Redesigning a minibinder against a Pseudomonas DUF1652 protein

The target, a DUF1652 domain-containing protein from Pseudomonas: MFLSALELRNIIEHSFLPKRCQCTLSPDLSMTVKVYDNHQTDQLDLVVTGIDATALNGCREINDLIAELRHDLEDHTPGSHVLASKVRAH

The starting binder, 86 residues long: SEYEVRLGFVKFFVEFINITTRIRRIGPGLSEDEAIRVAFAKDPELYRRFLRLLSKVEELHRKNPGDESIKDLLDLLQEMDRAANQ

The target site combines a hydrophobic patch (Phe2, Leu3, Ile11, Cys59, Ile62, Ile66) with polar residues such as Glu7, Arg60, Asn63, Asp64, Arg70 and Glu74. The binder lays helix 1 across it, while helix 2 reaches target Arg60 and helix 4 meets the target's N-terminus and Cys59. Every structure and binding outcome here is computed, and none is measured. Each design adds swaps to the best binder so far, called the working design.

1. What R37A does to predicted binding is leave it about as is. Neither arginine nor alanine at this helix 2 position makes steady contact with the target, so the long, charged side chain appears dispensable. The starting binder remains the working design.

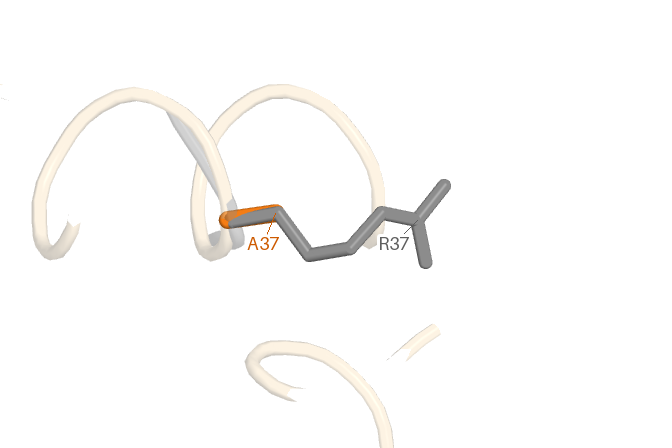
R37A, with no target residue near enough to draw; close-ups show the old side chain in gray, the new in orange and target residues in blue. The close-ups each come from a single predicted structure, whose polar contacts are dashed; the text follows the consensus of the predictions, so the two can differ.

2. R6I+L76F is expected to weaken binding greatly. Binder Arg6, in helix 1, hydrogen-bonds to the target's Phe2 backbone and forms a salt bridge with Glu7, while Leu76, in helix 4, rests against target Phe2 and Cys59. Isoleucine cannot make those polar bonds, and phenylalanine adds bulk. The variant has no reliable placement, and either swap could be responsible. Both are dropped.

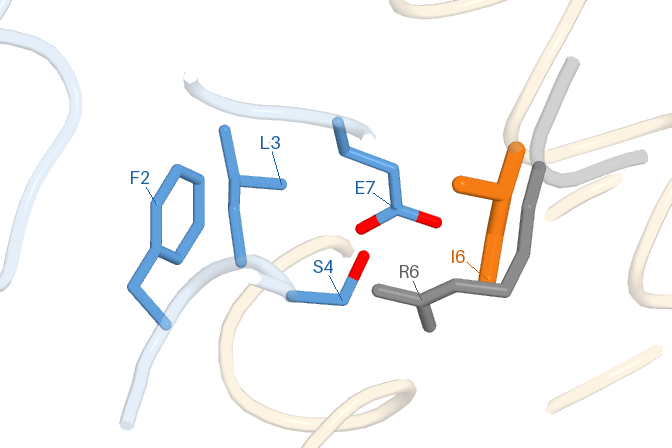
R6I beside target Phe2, Leu3, Ser4 and Glu7.

3. Once D72Y is introduced, the modelled interaction weakens. Binder Asp72, in helix 4, touches target Met1 and Phe2 and hydrogen-bonds to the Met1 backbone. Tyrosine keeps only the Phe2 contact, and binder Thr21 loses its hydrogen bond to target Arg70. A ring seems a poor substitute for the small polar group, so Asp72 stays.

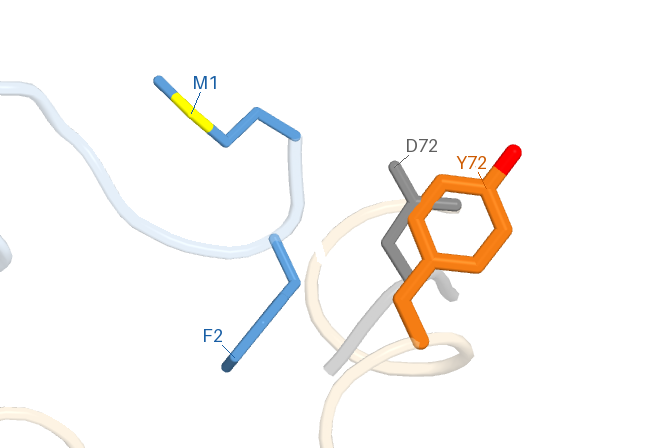
D72Y beside target Met1 and Phe2.

4. The R22K+M80Y variant's predicted affinity rises above that of the working design. Position 22, in helix 1, has no steady target contact as arginine or lysine. In helix 4, Met80 has none either, whereas Tyr80 grazes target Cys59. That touch may help, but neither swap is tried alone, so the gain belongs to the pair. Both are carried forward.

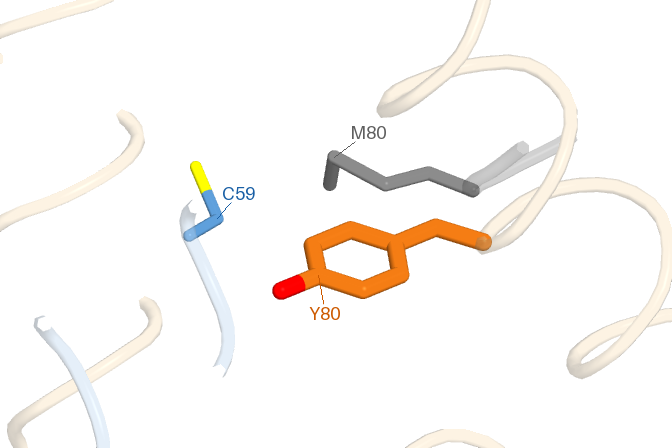
M80Y beside target Cys59.

5. What I17E does to predicted binding is weaken it severely. Binder Ile17, in helix 1, lightly touches target Asn63 and Ile66; with glutamate, the binder finds no dependable position. The likely cost is burying a charge beside the hydrophobic patch, which can matter even where contact is light. Ile17 stays.

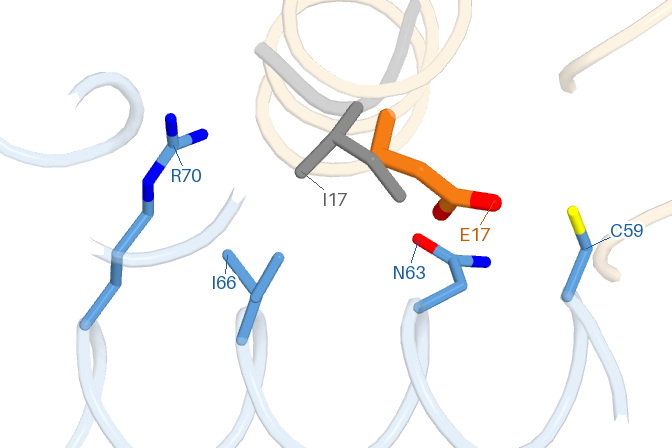
I17E, laid onto the earlier design's pose, with target Cys59, Asn63, Ile66 and Arg70.

6. D72F is expected to weaken binding sharply. Binder Asp72 still bonds to the target's Met1 backbone and touches Phe2. Phenylalanine has no side-chain group for that hydrogen bond, and the complex becomes uncertain. As with tyrosine, an aromatic neighbour on the target seems insufficient to make a ring fit here. The swap is discarded.

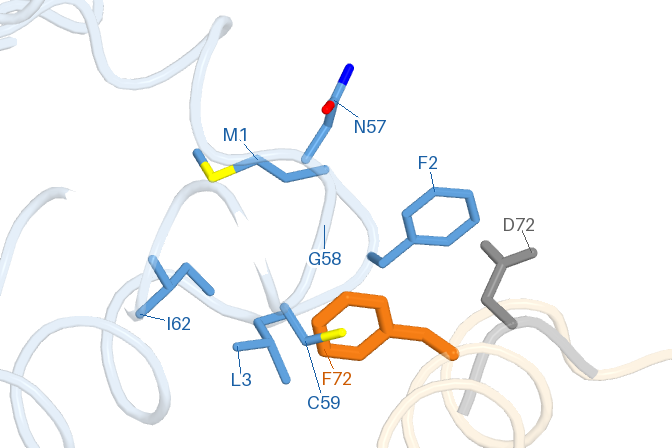
D72F among target Met1, Phe2, Leu3, Gly58 and Cys59.

7. Once N18Q+D72N is introduced, the modelled interaction weakens drastically. Binder Asn18, in helix 1, hydrogen-bonds to target Arg70, and Asp72 to the Met1 backbone. Both swaps look mild, one adding a methylene and the other removing a charge, yet no convincing arrangement emerges. Reach or charge may matter, but the two cannot be separated here. Neither swap is kept.

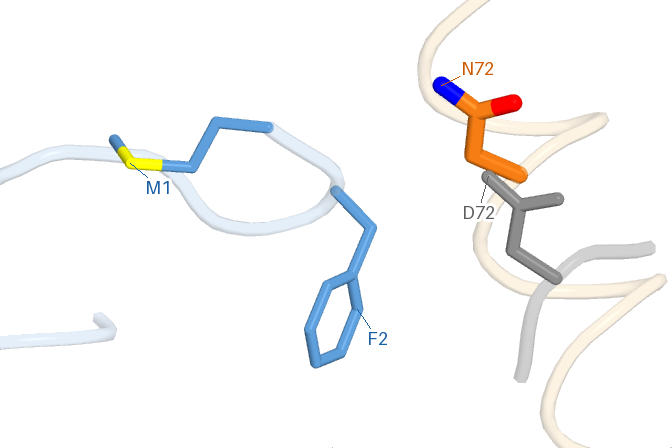
D72N beside target Met1 and Phe2.

8. The E79Q variant's affinity probably sinks below that of the working design, by prediction. This helix 4 position has no steady target contact before or after, so the contacts do not explain the loss. Glu79 stays.

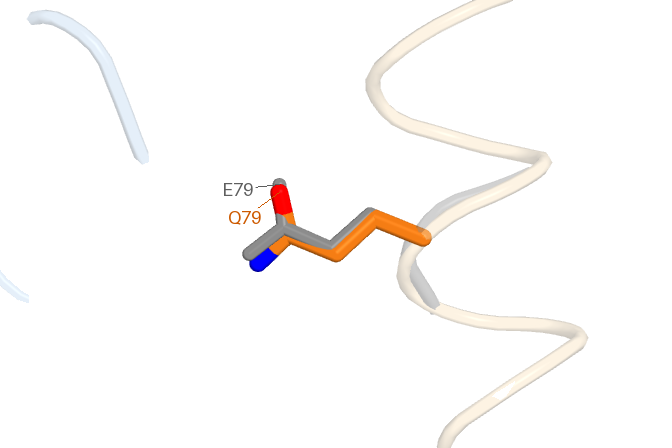
E79Q, with the old binder laid onto the new pose and no target residue near enough to draw.

9. What L76E does to predicted binding is strengthen it greatly. Binder Leu76 now touches only target Phe2. Glutamate keeps that contact, extends to Gly58 and Cys59, and hydrogen-bonds to the Cys59 backbone. Binder Phe9 also gains contact with Cys59, and Glu32 and Asp33 form salt bridges with target Arg60. The carboxylate plausibly satisfies an exposed backbone NH near the start of a target helix, which leucine cannot do. L76E joins the working design.

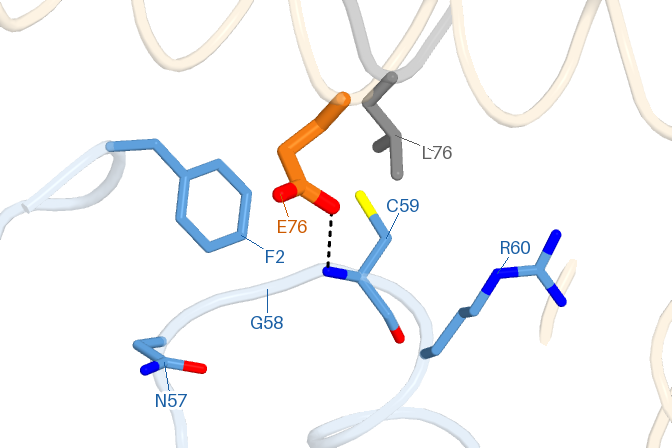
L76E with target Phe2, Asn57, Gly58, Cys59 and Arg60.

10. V14W is expected to weaken binding substantially. At this helix 1 position, valine and tryptophan both lie against target Ile11 and His14, and binder Glu32 even gains a hydrogen bond to target Asn63. The contacts offer no clear explanation, though the large ring may strain a spot suited to a compact side chain. Val14 stays.

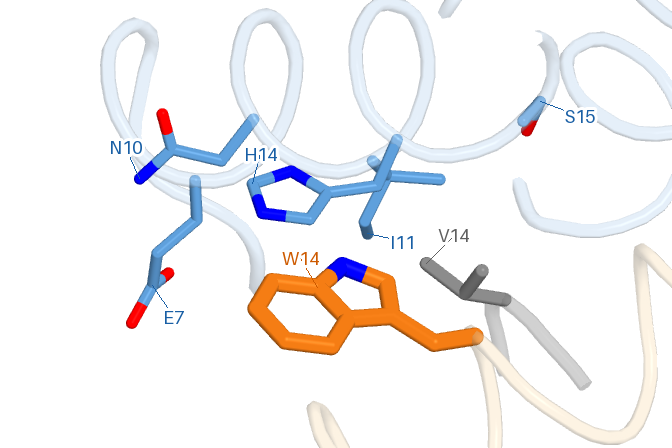
V14W with target Glu7, Asn10, Ile11, His14 and Ser15.

11. Once R24N is introduced, the modelled interaction weakens. Binder Arg24, in helix 1, forms a salt bridge with target Asp64, while the shorter, neutral asparagine makes no steady contact. Binder Asp33 also loses its bridge to target Arg60, and Thr21 trades contact with target Ala67 for Arg70. The lost charge pairs probably outweigh relief of a repulsion between binder Glu32 and target Asp64. Arg24 stays.

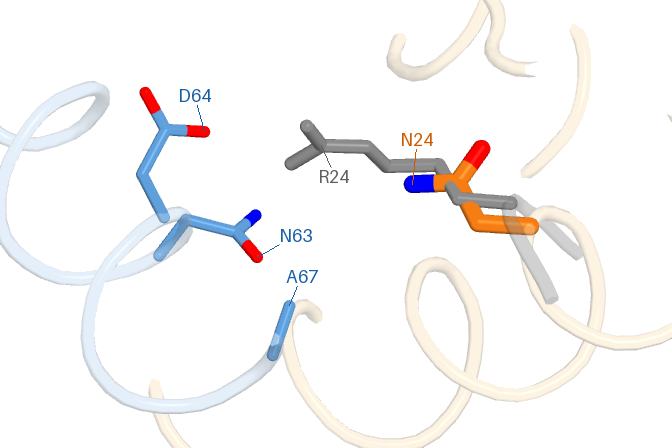
R24N beside target Asn63, Asp64 and Ala67.

12. The R6K variant's predicted affinity falls far below that of the working design. Lysine preserves both the salt bridge to target Glu7 and the hydrogen bond to the Phe2 backbone. Binder Thr21 and Glu32 gain contacts, but Asp72 and Glu76 lose touch with target Phe2, and Tyr80 loses a hydrogen bond it has been making to the target's Cys59 backbone. Arginine's shape may help seat helix 4 in a way that charge alone does not. Arg6 stays.

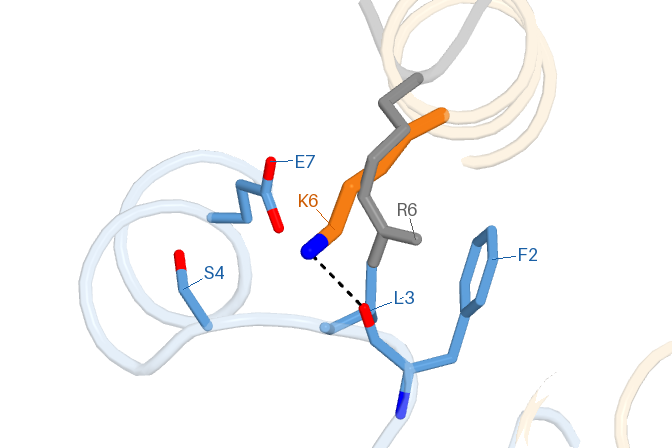
R6K beside target Phe2, Leu3, Ser4 and Glu7.

13. What E76V does to predicted binding is weaken it greatly. Valine retains only the contact with target Phe2, giving up Gly58, Cys59 and the backbone hydrogen bond. Binder Ile17 also loses contact with target Asn63, and Asn18 its bond to Arg70. Like leucine, valine lacks a polar tip, which supports the inference that glutamate's carboxylate matters. Glu76 stays.

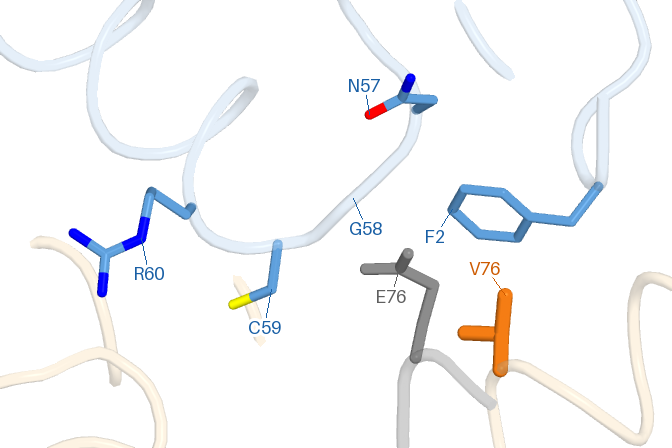
E76V with target Phe2, Asn57, Gly58, Cys59 and Arg60.

14. D33N is expected to leave binding about as is. In helix 2, binder Asp33's salt bridge with target Arg60 becomes a hydrogen bond from asparagine. A neutral partner seems sufficient, perhaps because neighbouring Glu32 already supplies a charge. The working design is unchanged.

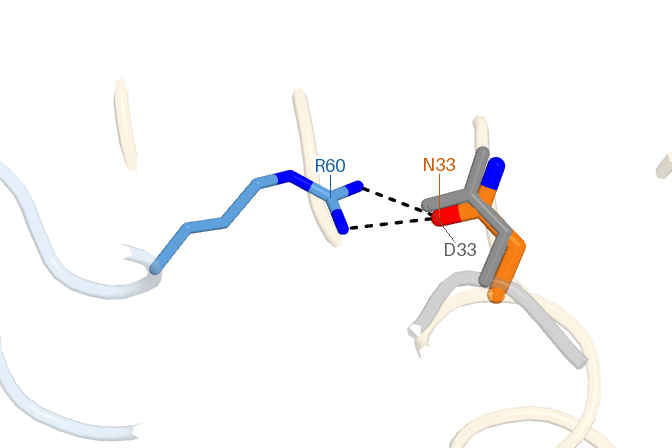
D33N beside target Arg60.

15. Once G8L is introduced, the modelled interaction strengthens. Neither residue at this helix 1 position steadily contacts the target. Leucine favors a helix more than glycine does, so it may act by firming up the binder. Binder Arg24 gains contact with target Ala67, Ser69 with Phe2, and Asp72 bonds to the Cys59 backbone. Meanwhile, binder Arg6 and Phe9 let go of target Phe2, and Thr21 of Ala67. G8L is carried forward.

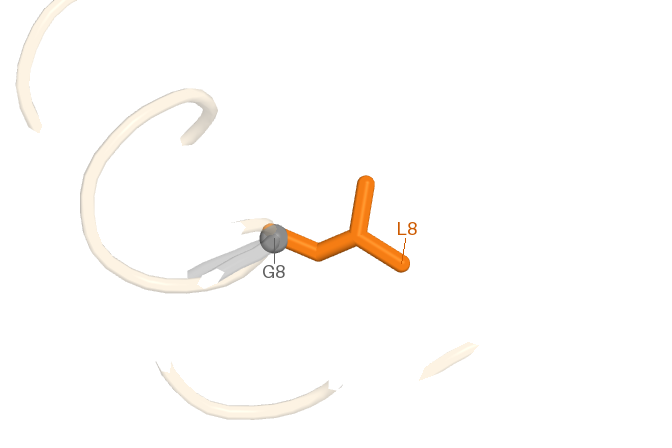
G8L, with no target residue near enough to draw.

16. The L73Y variant's predicted affinity sinks far below that of the working design. Binder Leu73, in helix 4, sits against target Cys59; tyrosine makes no steady contact, and the binder shifts. Helix 1 picks up contacts with target Asn10, Asn63 and Arg70, but binder Ile17 and Thr20 lose theirs with Asn63, and Arg24 its salt bridge with Asp64. The ring may be too large for the original seating. Leu73 stays.

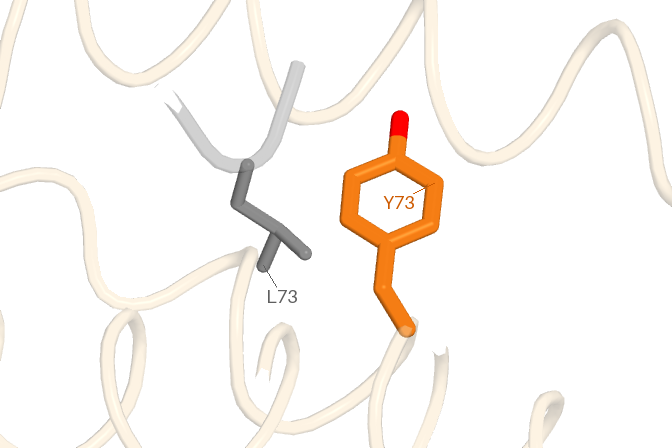
L73Y, with the old binder laid onto the new pose and no target residue near enough to draw.

The best design is design 15, carrying G8L+R22K+L76E+M80Y. It is predicted to bind far better than the start, with a confidently modelled interface: SEYEVRLLFVKFFVEFINITTKIRRIGPGLSEDEAIRVAFAKDPELYRRFLRLLSKVEELHRKNPGDESIKDLLDELQEYDRAANQ

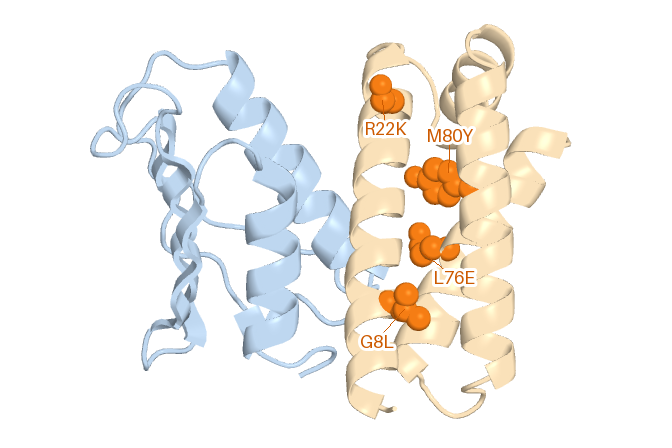
The final complex, with the target pale blue, the binder pale orange and side chains that differ from the start as orange spheres.

For this target, the predictions favor a hydrophobic stripe on binder helix 1: Phe9, Val10, Phe13, a compact Val14 and an uncharged Ile17, covering target Leu3, Ile11, His14, Cys59, Ile62 and Ile66. Polar partners surround it. Binder Arg6 pairs with target Glu7, Arg24 with Asp64, Arg25 with Glu74 and Glu32 with Arg60, while Thr20 bonds to Asn63, and Asn18 and Thr21 to Arg70.

On helix 4, they favor Leu73 flanked by acidic side chains at 72 and 76. In the final model, binder Asp72 holds the bond to the target's Cys59 backbone, and Glu76 lies against target Arg60. Leucine at binder position 8 and the Lys22 and Tyr80 pair are also favored, while 33 and 37 tolerate the swaps tried.

The predictions argue against aromatic rings at binder positions 14, 72 and 73, an acid at 17, a short neutral residue at 24 and a hydrophobic one at 76. Even the conservative swaps R6K and E79Q are predicted to cost affinity.